# A minibinder for a Chloroflexota nucleotidyltransferase

Target, a nucleotidyltransferase from Chloroflexota: MPADIDIQLAQDRLAHLDEALAEHAVDPTNTFLRDSVVLRFTFAFDGVASTLRRYLLNVAPTHGSERTSPHRCLREAVDRGLVAEGSAWMLHADHRNHFDRESNADAIAANAATFAADARALLNAMAQGIADGG

Starting binder: PNYTLEDEEILTERSVDAILNGTATYQELIAQGAELGMTPMEASQVIVAAHKIARKIKEERKKENGQ

The predicted pose of the binder on its target:
Amino acid sequence: MPADIDIQLAQDRLAHLDEALAEHAVDPTNTFLRDSVVLRFTFAFDGVASTLRRYLLNVAPTHGSERTSPHRCLREAVDRGLVAEGSAWMLHADHRNHFDRESNADAIAANAATFAADARALLNAMAQGIADGG
Amino acid sequence: PNYTLEDEEILTERSVDAILNGTATYQELIAQGAELGMTPMEASQVIVAAHKIARKIKEERKKENGQ
């Protein structure tokens, strides 16, 4: 695996998110557990988004890719078939941008398991692309 | 890490108190962890572990009160 594309960091952050999700499921009205899910979601999202950006810069260097927002990286991921058209990734990005509003915390926590599955699928797609191109 | 076992114990005790008695919010506990040299993830791990302790205390209190 190229040193610039660190999938393991994002996977570790997803494991921390899973731990918080498991605790929250046992005690779903506990706002400390809900808030832990939200925090760990933001770290996992940022890890996956950073991994995706580096991946795209690596696989398309001749097109002069610039550092871009998560939205632009996700659009390109759809175009390259890493992410299905119409997937929930724009919702995940919206949740990341608005995570610090108390009114959003329940919705983000309720969606975090879906995010984790989507994130792992994207990481697996990138890992396959690295192996094929390597 | 930039924190000691004693620092971890301090945040654990504050987190248990916050969970049982409402003495601090989650964000206030994260900030206290940062003052002790913790990253947000390290503090979050301590807070979640403290929740398990607080839950055990609540269960013991129910047994003593003849639930």

All structures and binding outcomes here are computed predictions, with no experiment behind them.

## Binder helices 3 and 1

Q: What does R55E do to the strength of the complex?

A: It is predicted to weaken it greatly. R55, on binder helix 3, only brushes target E23 and V26, yet with glutamate the binder has no reliable placement. Putting a negative charge near the acidic E23 may be the cause.

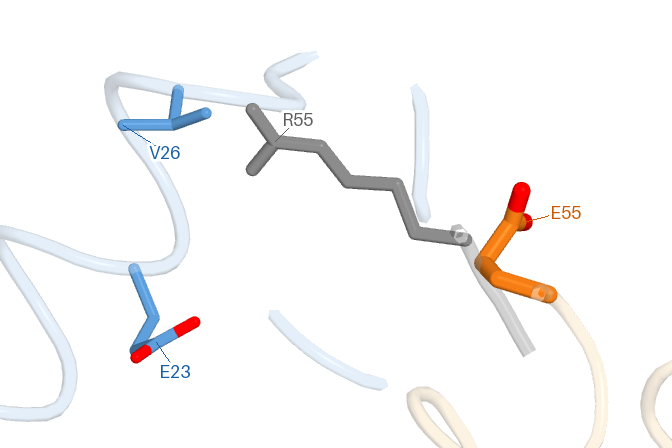
R55E near target E23 and V26, with the old side chain gray, the new one orange and target residues blue. Each close-up shows one of several predicted models, with close polar atoms joined by dashes; only those that persist from model to model count as bonds in the text.

Q: Following Q27E, S44D and K58R together, how does the binder compare with the running best?

A: It is predicted to bind better and becomes the running best. On helix 3, S44 hydrogen-bonds to target S36 and R40. D44 keeps the S36 bond, forms a salt bridge with R40 and rests against S36, L39 and R40, while binder Q45 loses its hydrogen bond to target H16. Binder positions 27 and 58 make no lasting contact before or after. The salt bridge is a plausible explanation, but the mutations are not tested separately.

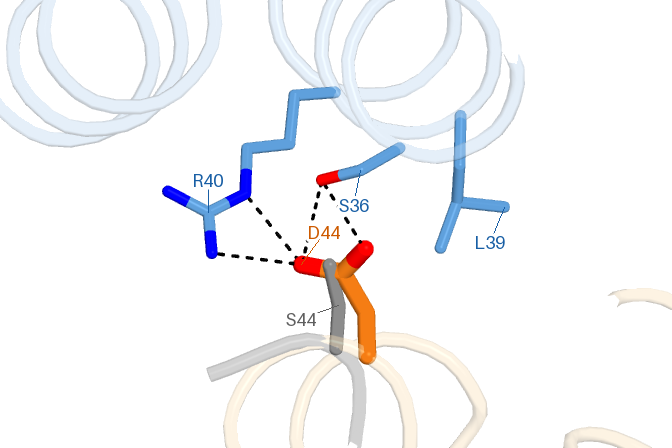
S44D beside target S36, L39 and R40.

Q: Does I47R make this a weaker binder?

A: Yes, much weaker by prediction. I47, on helix 3, grazes target F32, and the arginine candidate has no dependable pose. A long, charged side chain probably fits poorly beside that hydrophobic ring.

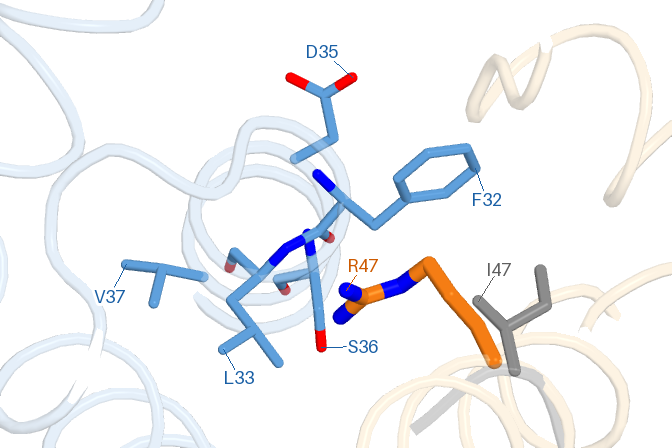
I47R laid onto the earlier design's pose, near target F32, L33 and S36.

Q: Could A18R weaken the interaction with the target?

A: Yes, a large weakening is predicted. A18, on helix 1, sits against target F32, whereas arginine makes no lasting contact. Binder A24 and H51 now reach F32, but P40, M41 and D44 lose packing against target L39, R40 and S36, respectively. The extra bulk seems to shift the binder.

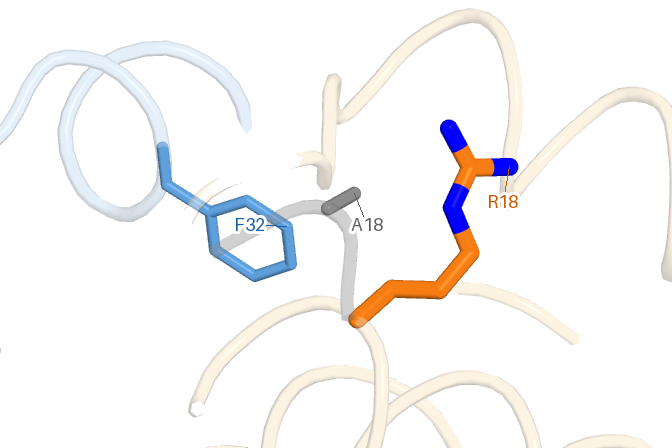
A18R beside target F32.

Q: What is the predicted binding consequence of D44Y?

A: Decline. The drop is steep, and the model cannot place the binder with confidence. Tyrosine cannot replace the salt bridge to target R40, and its ring may crowd S36 and L39.

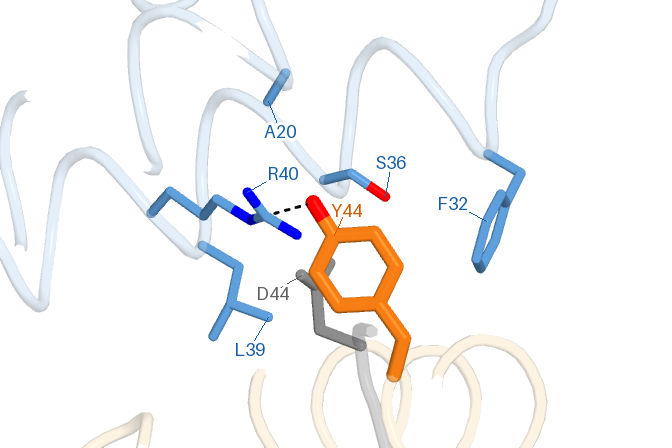
D44Y among target S36, L39 and R40.

Q: What effect on complex formation is expected from A49E?

A: Complex formation is predicted to be favoured, and this candidate becomes the running best. A49, on helix 3, has no lasting target contact, and E49 lies near the like-charged target E19. Binder K52 gains a salt bridge to E19, while binder P40 loses contact with target L39. The new bridge may offset the repulsion, but the contacts do not clearly explain the gain.

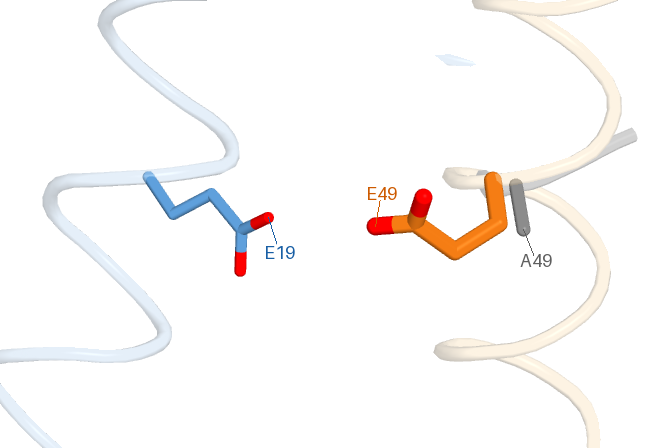
A49E near target E19.

## Binder helix 2

Q: What does Y26E do to the strength of the complex?

A: It is predicted to weaken it sharply. Y26, on helix 2, lies against target F32, D35 and S36, and with glutamate no convincing pose emerges. Losing the ring and bringing a negative charge toward D35 could both contribute.

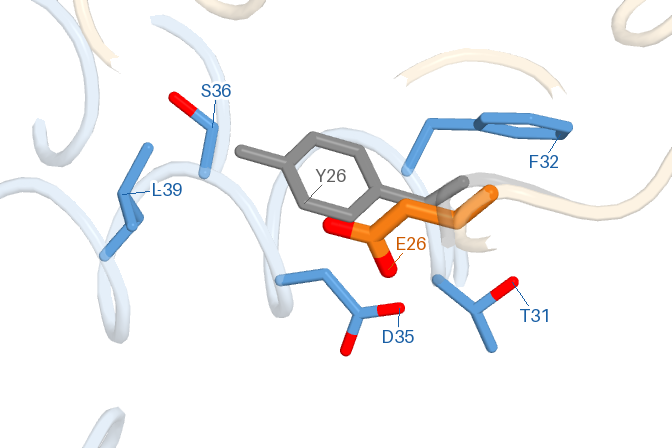
Y26E laid onto the earlier design's pose, near target F32, D35 and S36.

Q: Following L29D, how does the binder compare with the running best?

A: It is predicted to bind far worse. L29, on helix 2, nestles against target F32, which aspartate hardly reaches. Binder A18 and I19 also lose F32. Binder Q45, V48 and H51 gain contacts with target H16, L33 and F32, respectively, but these apparently cannot make up for disrupting the hydrophobic cluster.

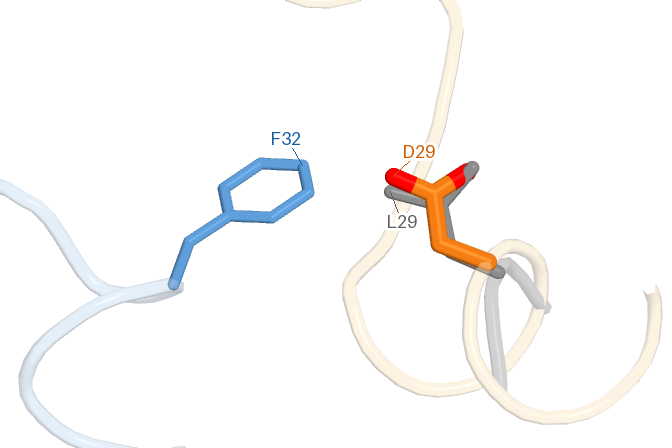
L29D beside target F32.

Q: Do Y26W, E49D and K52Q together make this a weaker binder?

A: Yes, far weaker in the prediction, with no trustworthy pose. Tryptophan enlarges the ring facing target F32, D35 and S36, aspartate shortens the acid near target E19, and glutamine removes the charge with which K52 bridges to E19. The loss cannot be assigned to any one mutation.

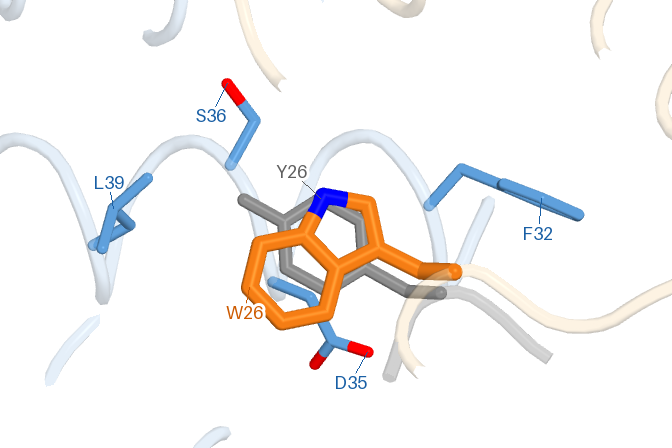
Y26W beside target F32, D35, S36 and L39.

Q: Could Y26L weaken the interaction with the target?

A: Yes, it is expected to weaken it severely, and the binder's placement becomes uncertain. Leucine is hydrophobic but lacks tyrosine's flat ring and polar tip. Hydrophobicity alone seems insufficient against target F32, D35 and S36.

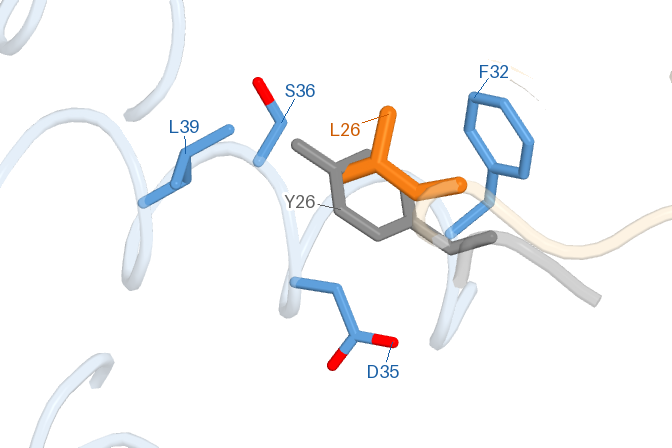
Y26L beside target F32, D35, S36 and L39.

## Along binder helix 3

Q: What is the predicted binding consequence of D44N?

A: Decline. It is a large one, leaving no reliable pose. Asparagine is about the size of aspartate and can hydrogen-bond, but it is neutral. This suggests that a side chain of this size needs the charge pairing with target R40.

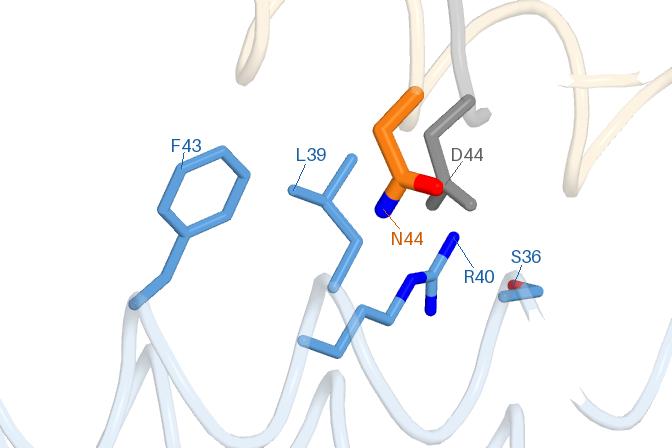
D44N among target S36, L39, R40 and F43.

Q: What effect on complex formation is expected from M41Q?

A: Complex formation is predicted to be strongly disfavoured. M41 lies across target H16, R40 and F43, while glutamine keeps only F43. Binder D44 also loses packing against target S36, and K52 loses its bridge to target E19. Methionine's flexible, nonpolar chain probably fills this surface better than a polar amide.

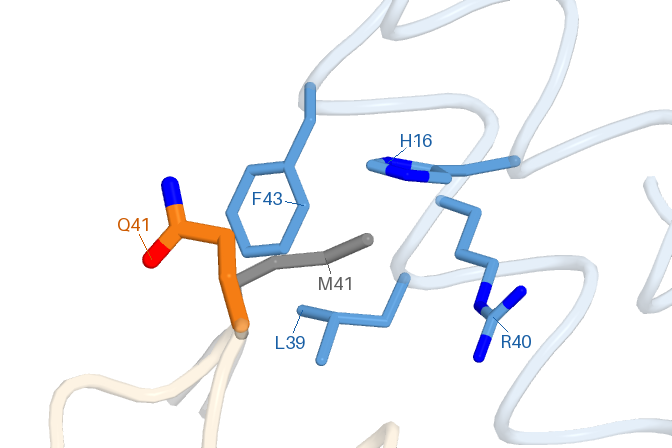
M41Q near target H16, R40 and F43.

Q: What does H51S do to the strength of the complex?

A: It is predicted to strengthen it, making this the running best. H51 hydrogen-bonds to target N30 and leans on D27 and L33. Serine keeps the N30 bond and the L33 contact. Binder V48 now meets L33 and R55 meets D27, although K52 loses its bridge to target E19. The smaller side chain may let the helix settle closer.

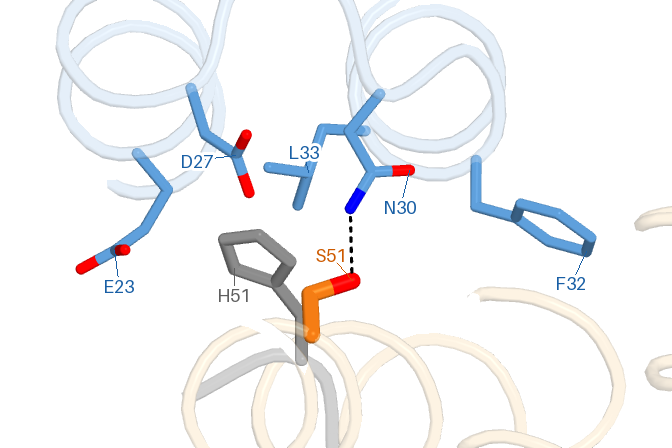
H51S near target D27, N30 and L33.

## Around target F32 and R40

Q: Following I19V, how does the binder compare with the running best?

A: It is predicted to bind comparably, so the running best keeps I19. Both residues contact target F32 from helix 1, suggesting that a slightly smaller hydrophobic side chain suffices.

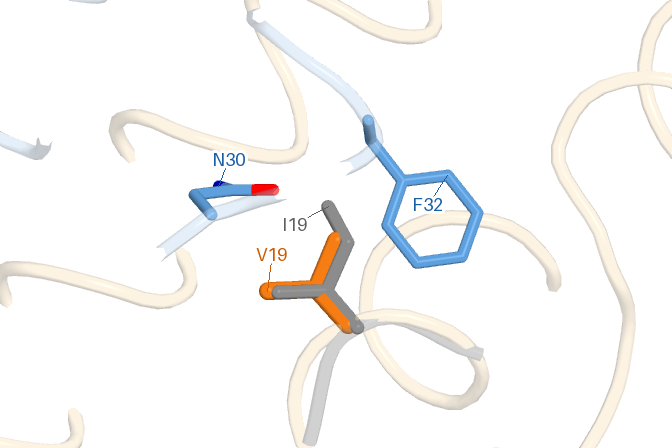
I19V near target N30 and F32.

Q: Does Y26H make this a weaker binder?

A: No, predicted binding is about equivalent, and Y26 stays. Histidine keeps the contacts with target F32 and D35, adds L39 and hydrogen-bonds to S36, while binder V48 gains contact with target E23. Given the glutamate and leucine results, a flat ring with a polar group appears to suit this position.

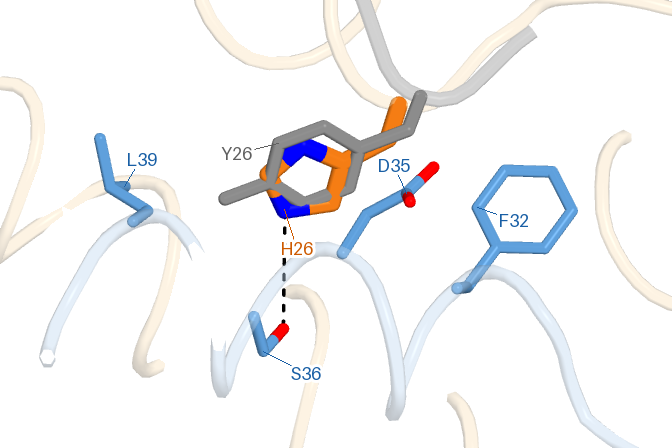
Y26H beside target F32, D35, S36 and L39.

Q: Could D44Y weaken the interaction now that the binder carries E49 and S51?

A: Yes, a major weakening is again predicted, with no dependable pose. The intervening mutations evidently do not compensate for replacing the aspartate that bonds to target S36 and R40.

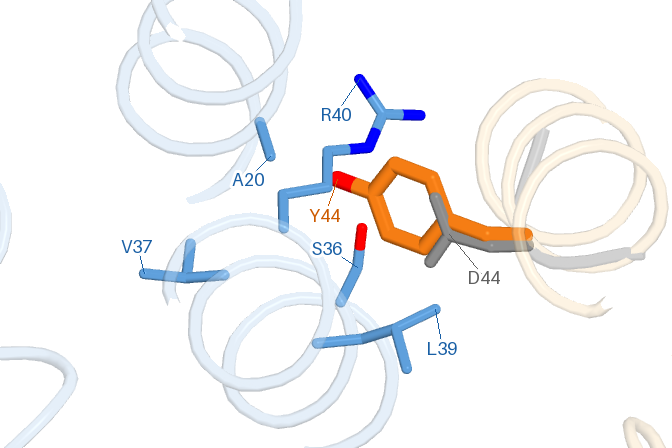
D44Y laid onto the earlier design's pose, near target S36, L39 and R40.

Q: What is the predicted binding consequence of A24E?

A: None. The candidate fares about the same and is not carried forward. Position 24 lies in a binder loop, and either residue only skims target F32, which probably explains why a charge is tolerated.

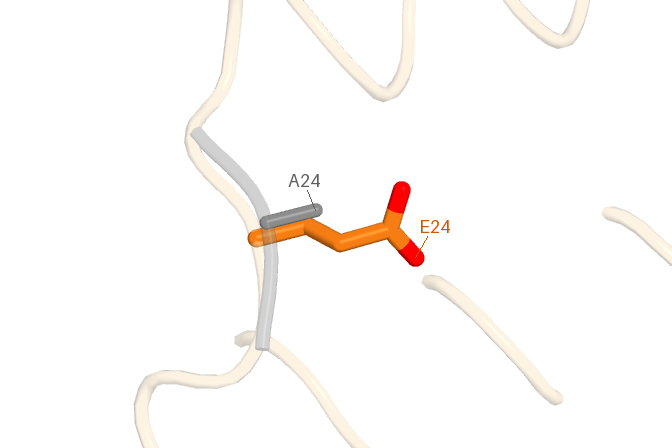
A24E, with no target residue close enough to be drawn.

Q: What effect on complex formation is expected from D44Q?

A: Complex formation is predicted to be heavily disfavoured, and the pose is uncertain. Glutamine is neutral and longer than aspartate, so it cannot form the salt bridge to target R40 and may fit poorly beside S36.

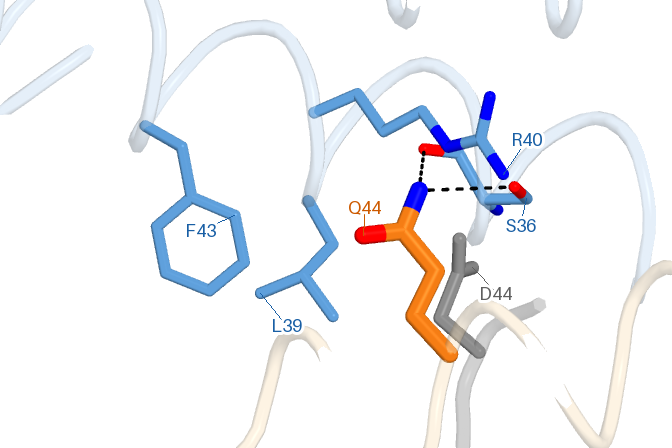
D44Q among target S36, L39, R40 and F43.

Q: What does D44H do to the strength of the complex?

A: It is predicted to weaken it greatly, again without a convincing pose. Histidine brings bulk and no negative charge toward target R40. The starting serine is also neutral, but may be small enough to fit and hydrogen-bond where the larger neutral residues do not.

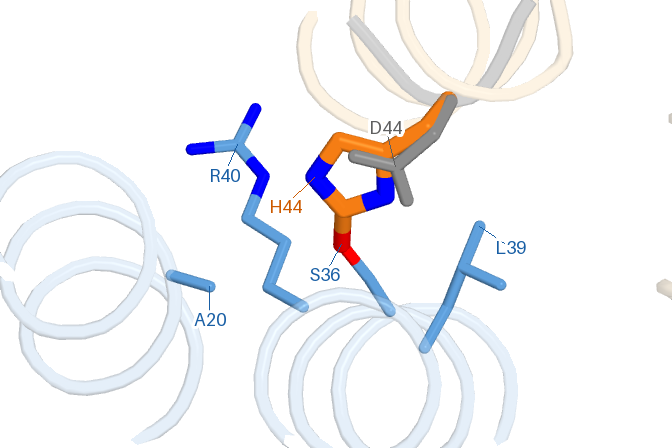
D44H among target S36, L39 and R40.

## What this target wants from a binder

The best design overall carries Q27E, S44D, A49E, H51S and K58R. It has a confidently modelled interface and is predicted to bind far better than the starting binder.

Final binder: PNYTLEDEEILTERSVDAILNGTATYEELIAQGAELGMTPMEADQVIVEASKIARKIREERKKENGQ

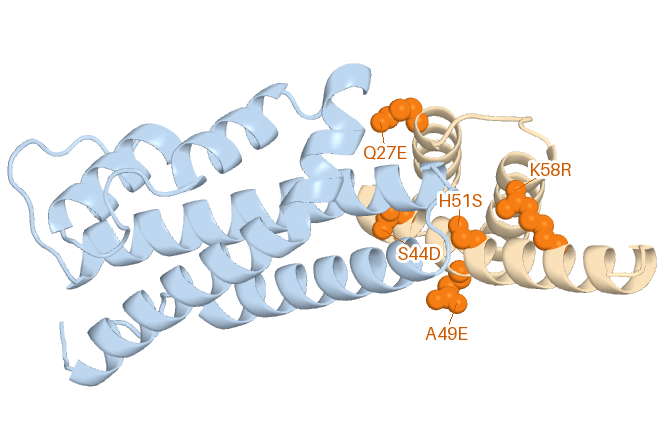
The final complex, with the target pale blue, the binder pale orange and side chains that differ from the start as orange spheres.

The predictions favour a hydrophobic cluster around target F32, made of binder A18, I19, L29 and I47. Valine also serves at 19, but the charged replacements tried at 18, 29 and 47 are strongly disfavoured. Binder position 26 completes this patch and prefers tyrosine or histidine to leucine or glutamate.

On helix 3, the predictions favour aspartate at 44, bonding to target S36 and R40, and argue against asparagine, glutamine, histidine and tyrosine there. Nearby, binder P40 and M41 cover target F43, with methionine preferred to glutamine at 41. Further along, binder V48 meets target L33, and a small serine at 51 bonds to target N30. Glutamate is favoured over alanine at 49, for unclear reasons.

Finally, binder K52 forms a salt bridge with target E23, and R55 with both E23 and D27. The predictions favour keeping this end of the helix positive and avoiding an acid at 55.